# Side-chain swaps in a nanobody modelled against an IS110 family transposase

The target is an IS110 family transposase from Actinomycetes, possibly a single domain of it: MEIVYPRVAAIDVHKKQVTVAIRTPGERAGQRRQQVRKLPTYHRSLREMAAWLVEQGVTHVAMEATGIYWKPVFHALSETDAGPLRP

The starting binder is a 120-residue nanobody (VHH): QVQLVESGGGLVQAGGSLRLSCAASGSTFSAYDIGWYRQAPGKQREVVATSDRGGRTNYADSVKGRFTISRDNDKNTVDLQMNNLKPEDTADYYCRAMRVLRPGFFSFYWGQGTQVTVSS

Backbone model:
Amino acid sequence: MEIVYPRVAAIDVHKKQVTVAIRTPGERAGQRRQQVRKLPTYHRSLREMAAWLVEQGVTHVAMEATGIYWKPVFHALSETDAGPLRP
Amino acid sequence: QVQLVESGGGLVQAGGSLRLSCAASGSTFSAYDIGWYRQAPGKQREVVATSDRGGRTNYADSVKGRFTISRDNDKNTVDLQMNNLKPEDTADYYCRAMRVLRPGFFSFYWGQGTQVTVSS
């Protein structure tokens, strides 16, 4: 069974760039709205992205990254400078 | 699915204490990493304290020794005890529940916030 979440983000992480796509309900019933942003992979941009996801009410995030480049993105989403999340 | 409600905010004089509480409905906190976050006017939301589902806690440097996060799985709450409050602690305080559903897939739920004002 596939669960459909109404407010989701997909994040594609590269060394220098992150592509974020948000899908949310549209203005009419059954419609979906998609917004896409590309951001440089540095601290301020990632924090602004995280704020954007909060503003858009995103509750579920799918992230795809090669190697270790996911870590700064995940930390920005978590705002966990106080400690790392468990694997 | 998961609803979070914060309470306990208010006006307090510098040096005072407040205890914030985050109550969950729709699910139990035992499956979630929980955190308290704050946002002062014109600033970005920042982490204050976290409690992972294994019981490990972490604190922002600015609150270490003054704030304590605690879970009560029986009451399905996560509290933030704030002591020796300073005017710079003035902010909206938010509870967040986060869970990794599978590698690369996460859920986040936020409460509406509770306002804390610390007067000098």

Numbering is sequential along each chain rather than following an antibody scheme. Every structure and outcome described here is a computational prediction, and none has been measured.

The site combines a target strand, His60 to Met63, with helical residues such as Val54, Phe74, Leu77 and Ser78 and their neighbouring loops. In the starting model, the nanobody's CDR3 runs alongside this strand, with Gly104, Phe106 and Phe108 forming backbone hydrogen bonds to target Met63, Val61 and Thr59, respectively. CDR2 lies near target Arg86, while framework residues Tyr37 and Trp110 meet target Glu79 and Val54. Each round modifies the current lead, initially the starting design, and is compared with it.

## 1. R56I/F105S

R56I/F105S is predicted to be severely damaging. No reliable pose emerges, and the starting design stays. Replacing Arg56 in CDR2 removes a positive charge near target Arg86, which in principle should help. However, CDR3 Phe105 rests against target Tyr5, His60, Val61 and Ala62, a surface that a small, polar serine could hardly cover. The lost ring is the likelier cause, although the swaps are not separated.

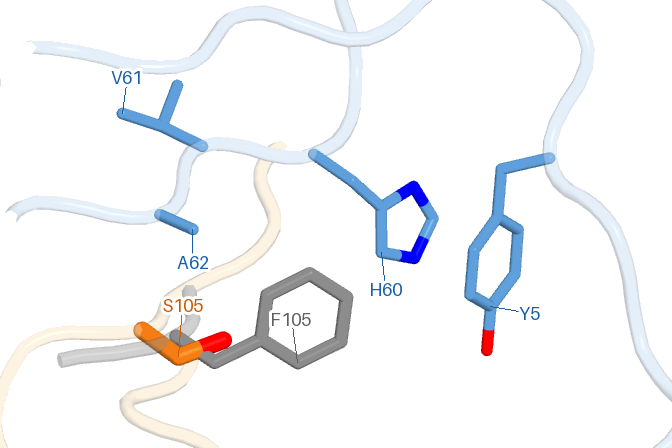
The F105S swap beside target Tyr5, His60, Val61 and Ala62, with the old side chain gray, the new one orange and target residues blue. These views use one predicted model apiece and draw its polar contacts as dashes; the discussion ignores those that don't recur across predictions.

## 2. G104R/F105I

With G104R/F105I, the modelled interface deteriorates sharply. The pair is dropped, having produced no dependable complex. CDR3 Gly104 bonds to target Met63 through its backbone, and arginine adds bulk while restricting that backbone. Isoleucine keeps position 105 hydrophobic but lacks a flat ring. Either could disturb the strand pairing.

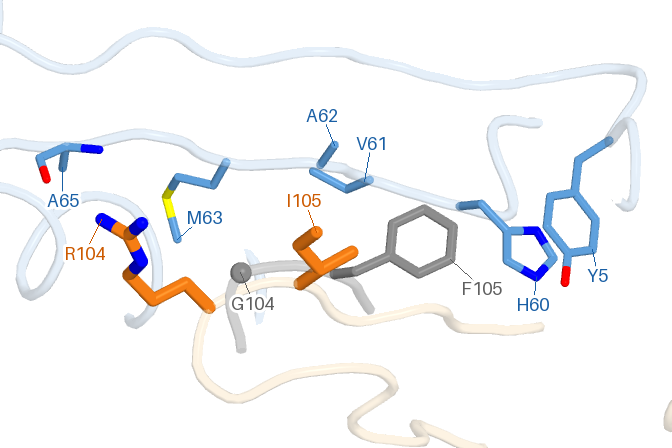
G104R/F105I laid onto the earlier pose, near target Tyr5, His60 to Met63 and Ala65.

## 3. D33Q/L101D

D33Q/L101D is predicted to be tolerated, without a gain that would displace the current lead. In CDR1, Asp33 has no consistent partner, and glutamine only grazes target Ser78 and Thr80. CDR3 residue 101 brushes target His60 as either leucine or aspartate, suggesting a peripheral role. The pose shifts, and binder Gln44 loses its hydrogen bond to target Arg47, while Phe105 leaves target Tyr5 and His60.

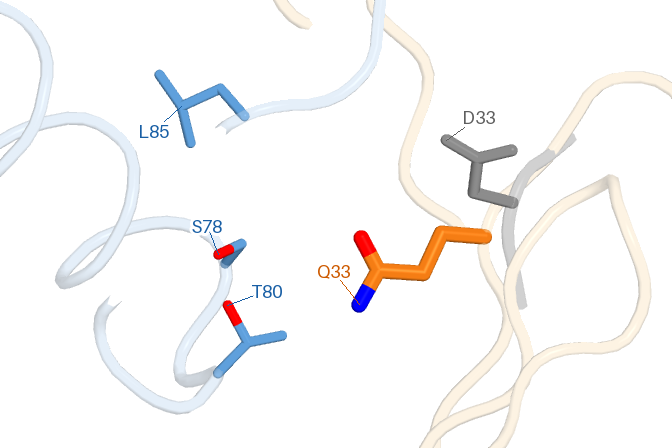
The D33Q swap with target Ser78, Thr80 and Leu85.

## 4. M98W/S107H/F108H

M98W/S107H/F108H underperforms badly in silico and is discarded. All three positions lie in CDR3, where Met98 skims target Phe74 and Leu85, Ser107 touches His60, and Phe108 covers Val61 and Leu77. A polar histidine may suit that last, hydrophobic patch poorly, and tryptophan may crowd the loop, but without a credible pose the causes remain unresolved.

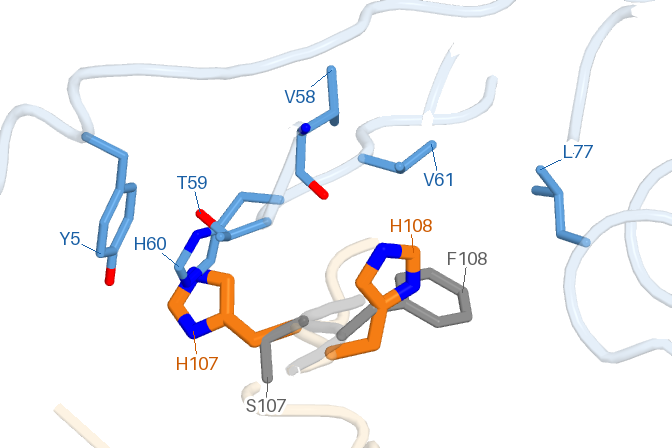
S107H and F108H laid onto the earlier pose, with target Tyr5, Val58 to Val61 and Leu77.

## 5. D52G/N58L/S107R

D52G/N58L/S107R yields a better predicted binder and becomes the current lead. In CDR2, Gly52 gives up the aspartate's salt bridge to target Arg86 and merely brushes Thr80. Leu58 lies against target Thr80, Ala82 and Leu85 to Pro87, where asparagine only grazed Ala82. CDR3 Arg107 adds a hydrogen bond to target His60.

The pose also moves. Binder Thr50 now touches target Glu79 and bonds to its backbone, and Arg45 reaches target Val54. Binder Gln44, Arg96 and Phe105 lose their links to target Arg47, Ser78 and Tyr5, respectively. The salt bridge appears dispensable, but no single swap can yet be credited.

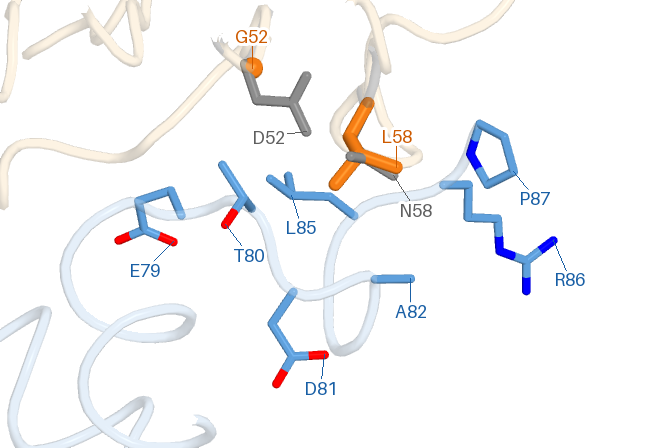
D52G and N58L, with the old binder laid onto the new pose, near target Glu79 to Ala82 and Leu85 to Pro87.

## 6. G104E

G104E alone is predicted to be highly damaging, so glycine is kept. The model no longer settles on a pose. Because CDR3 Gly104 pairs with target Met63 through main-chain atoms, which glutamate also has, the loop probably depends on glycine's compactness or backbone freedom. An unfavourable charge may contribute.

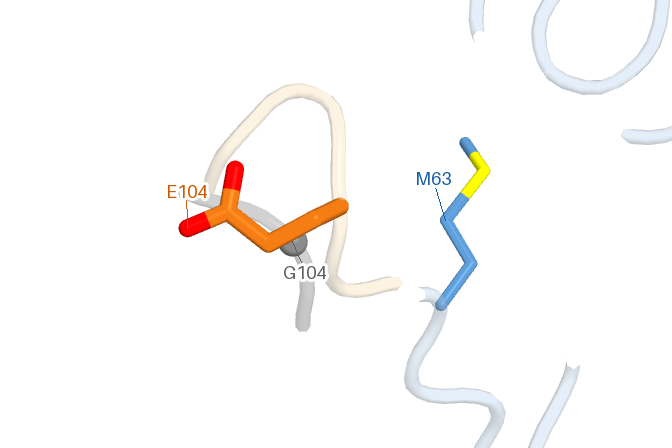
The G104E swap beside target Met63.

## 7. T50L/R56K/R96N

The modelled interface deteriorates greatly under T50L/R56K/R96N, which is not retained. No convincing arrangement is found. Leucine adds bulk where CDR2 Thr50 sits against target Glu79, and asparagine may be too short to reproduce the hydrogen bond from CDR3 Arg96 to the target's Leu77 backbone. R56K, which conserves charge at a glancing contact with target Ala82, seems the mildest change.

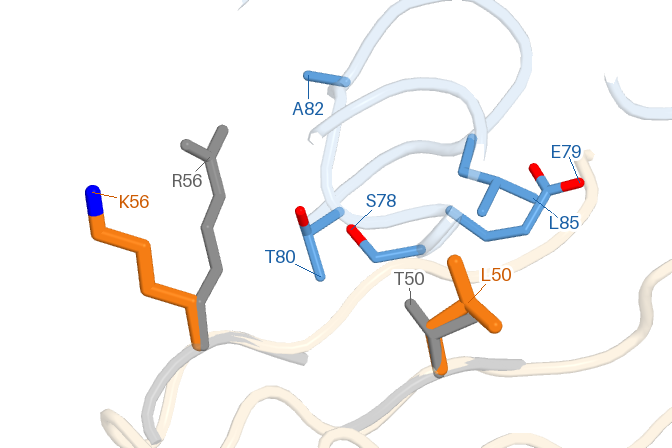
T50L and R56K laid onto the earlier pose, with target Ser78 to Thr80, Ala82 and Leu85.

## 8. M98L/F106V/F108N

M98L/F106V/F108N is a much poorer predicted binder and is set aside. In the current lead, CDR3 Phe106 nestles among target Val61, Met63, Phe74 and Leu77, Phe108 covers Thr59 and Val61, and Met98 meets Phe74 and Ser78. Valine and asparagine remove much of this nonpolar bulk, which plausibly explains why no trustworthy pose remains. The effect of Leu98 cannot be distinguished.

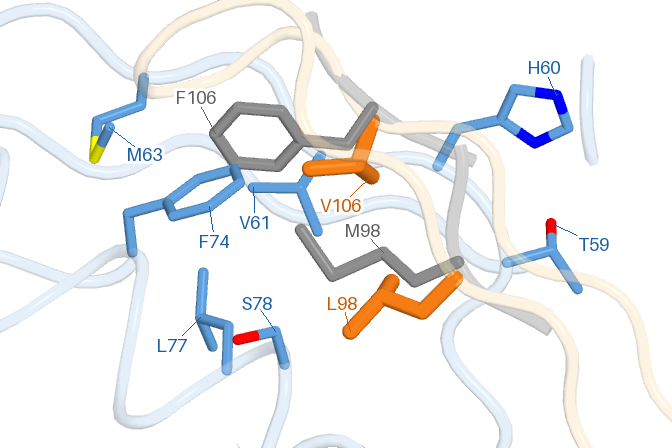
M98L and F106V laid onto the earlier pose, with target Thr59 to Val61, Met63, Phe74, Leu77 and Ser78.

## 9. T50I/Y59L/F108Y

T50I/Y59L/F108Y falls far below the current lead in silico and goes no further. Its placement on the target is uncertain. Isoleucine enlarges binder residue 50 beside target Glu79, and Tyr108 brings a hydroxyl to the largely nonpolar patch around target Val61. CDR2 Tyr59 bonds to target Arg86 through its backbone, so that contact does not explain any effect of leucine.

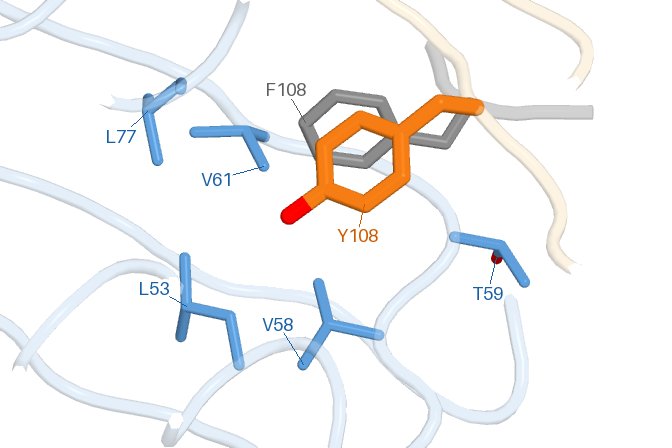
The F108Y swap among target Leu53, Val58, Thr59, Val61 and Leu77.

## 10. L101G/F105L

L101G/F105L underperforms in silico, and the current lead stands. Binder residue 101 has no lasting target contact before or after. Leu105 reaches only target Ala62, whereas phenylalanine also spans His60 and Val61, and binder Arg107 loses its hydrogen bond to His60. Hydrophobicity without the ring therefore seems insufficient, though Gly101 could also loosen CDR3.

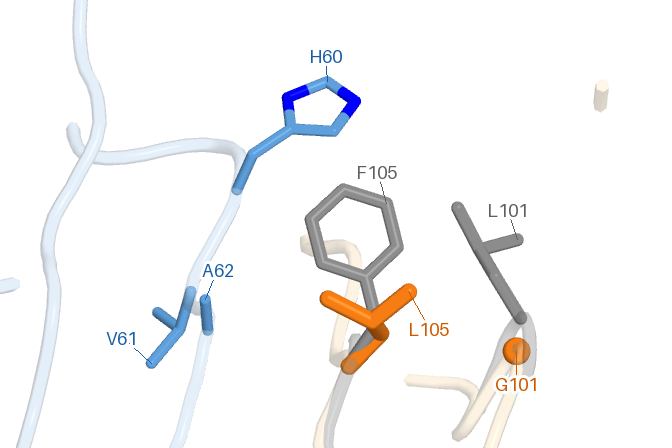
L101G/F105L with target His60, Val61 and Ala62.

## 11. L58K/F106L/R107M

Predicted binding suffers heavily with L58K/F106L/R107M, and the variant is abandoned. No well-defined complex forms. CDR2 Lys58 introduces a positive charge where leucine adjoins target Leu85 and Arg86. In CDR3, Leu106 offers less bulk to the target's hydrophobic cluster, and Met107 cannot reproduce arginine's hydrogen bond to His60. Their individual costs are unknown.

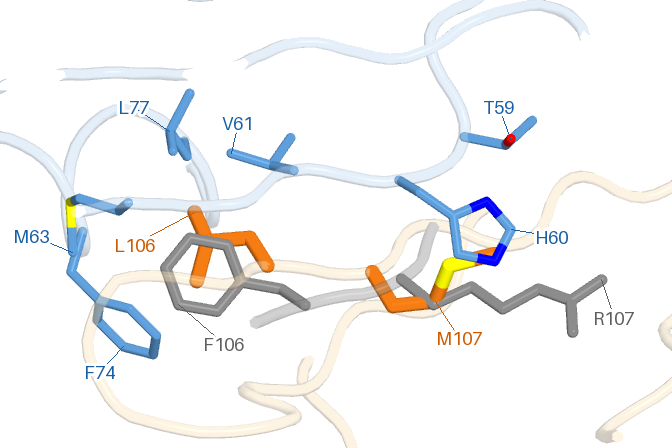
F106L and R107M laid onto the earlier pose, with target Thr59 to Val61, Met63, Phe74 and Leu77.

## 12. D33Y

D33Y is predicted to be advantageous and is carried forward. In the current lead, CDR1 Asp33 touches target Ser78 and Thr80. Tyrosine keeps those contacts and extends to target Phe74, suggesting that this position benefits from nonpolar surface able to reach that ring. The gain comes even though binder Leu58 withdraws from target Thr80 and Leu85.

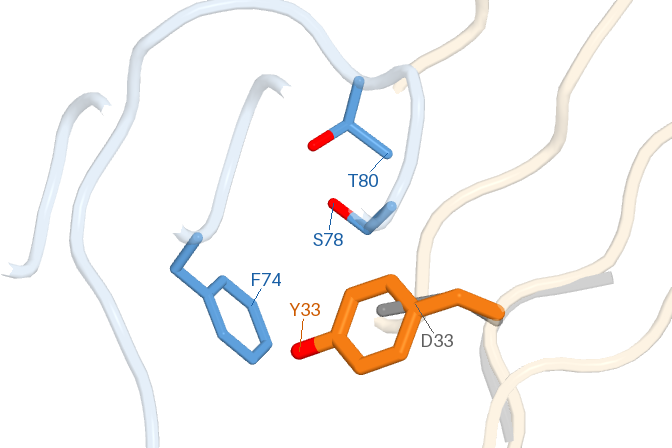
The D33Y swap with target Phe74, Ser78 and Thr80.

## 13. L58N/R107S

The modelled interface improves with L58N/R107S, giving a new current lead. Both swaps restore starting residues. CDR2 Leu58, by now resting against target Asp81, becomes an asparagine that lightly touches Glu79 and Asp81. CDR3 Ser107 stays against target His60 without arginine's hydrogen bond. A polar side chain may suit the acidic loop, but the reduced contacts do not explain the gain. Of the round 5 swaps, only D52G remains.

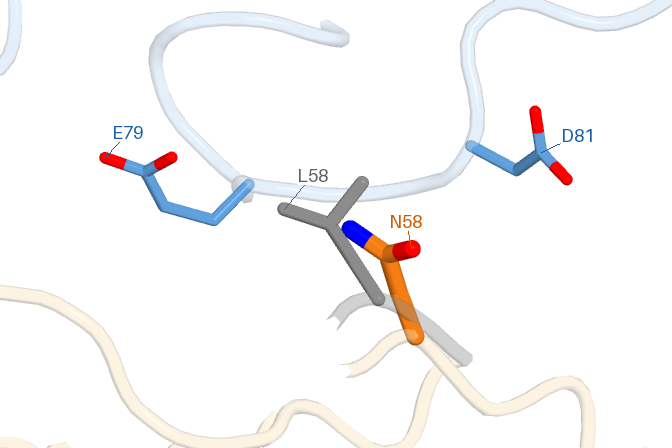
The L58N swap with target Glu79 and Asp81.

## 14. G104S/F106L

G104S/F106L gives a far poorer predicted binder and is rejected. Both CDR3 residues keep their backbone hydrogen bonds, and Ser104 even adds contact with target Met63. The Leu106 side chain, however, retains only target Phe74, losing Val61, Met63 and Leu77. Strand pairing thus seems inadequate when the hydrophobic cluster is underfilled, although replacing glycine may carry its own cost.

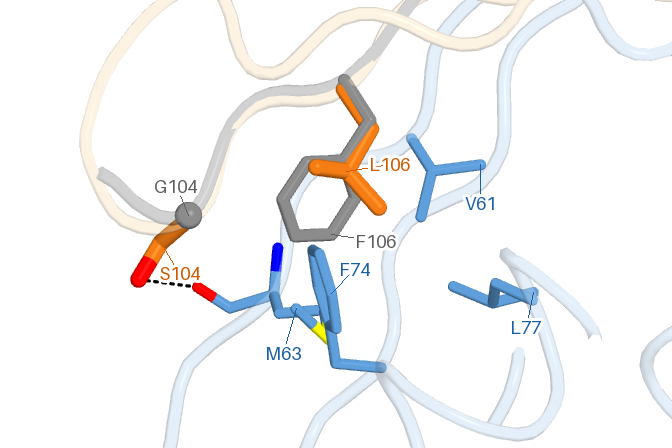
G104S/F106L with target Val61, Met63, Phe74 and Leu77.

## 15. R96F/F108S

R96F/F108S is predicted to be very damaging and leaves the current lead in place. The nanobody can no longer be positioned reliably. In CDR3, a phenylalanine side chain cannot supply Arg96's hydrogen bond to the target's Leu77 backbone, and Ser108 removes the ring covering target Thr59 and Val61. Either loss could be responsible.

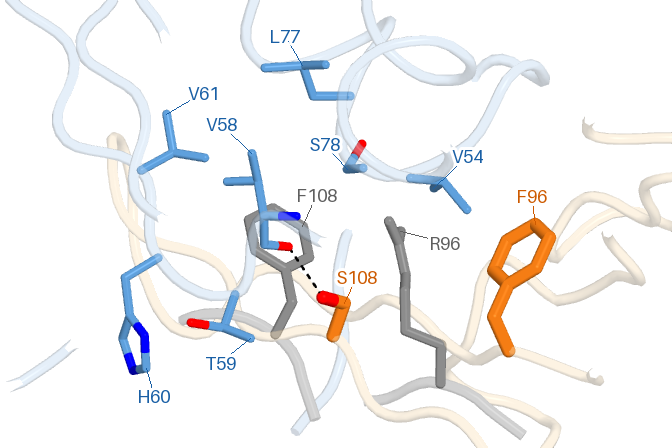
R96F/F108S with target Val54, Val58 to Val61, Leu77 and Ser78.

## 16. Y33L/T50A

Y33L/T50A outperforms the current lead in silico and is adopted. CDR1 Leu33 holds target Phe74 and Ser78 while releasing Thr80, so an aromatic ring seems unnecessary here. CDR2 Ala50 still touches target Glu79 but loses the hydrogen bond to its backbone. Framework Tyr37 gains a hydrogen bond and close contact with Glu79, and also meets target Val54. The smaller residue 50 may make room for this arrangement, though neither swap is isolated.

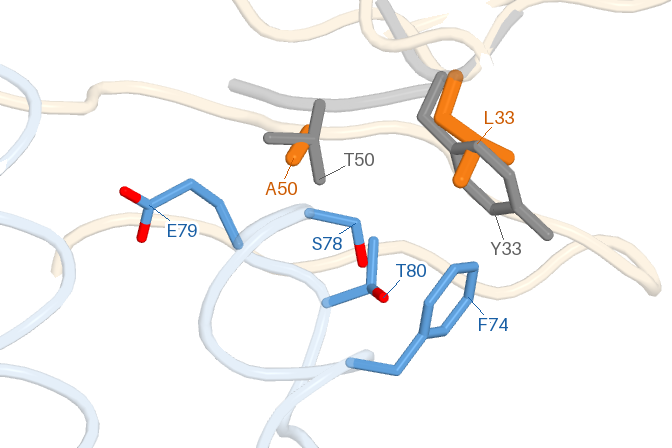
Y33L/T50A with target Phe74 and Ser78 to Thr80.

## The resulting design

The best design overall, from round 16, carries D33L/T50A/D52G relative to the start. It is a far better predicted binder, with a confidently modelled interface.

Its sequence is: QVQLVESGGGLVQAGGSLRLSCAASGSTFSAYLIGWYRQAPGKQREVVAASGRGGRTNYADSVKGRFTISRDNDKNTVDLQMNNLKPEDTADYYCRAMRVLRPGFFSFYWGQGTQVTVSS

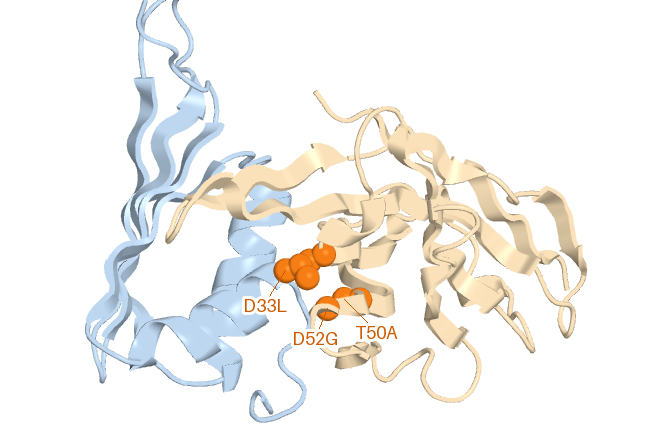
The final complex, with the target pale blue, the binder pale orange and side chains that differ from the start as orange spheres.

## What the target wants from a binder

The predictions favour a CDR3 that pairs with target Thr59 to Met63, with glycine at binder position 104 and phenylalanine at 105, 106 and 108. These rings cover the strand and its hydrophobic junction with target Phe74 and Leu77. Every variant altering these positions fares worse, although only G104E is tested alone. Binder Arg96, bonded to the target's Leu77 backbone, and Met98, against Phe74, Leu77 and Ser78, also appear worth keeping.

Around this core, the models favour leucine or tyrosine at binder position 33 to reach target Phe74, and small residues at 50 and 52, with framework Tyr37 engaging target Glu79. Asparagine at 58 and serine at 107 suffice, and the salt bridge to target Arg86 is expendable. The changes to avoid, on this predicted evidence, are bulk at 50, any replacement of Gly104, and smaller or more polar substitutes for the CDR3 phenylalanines.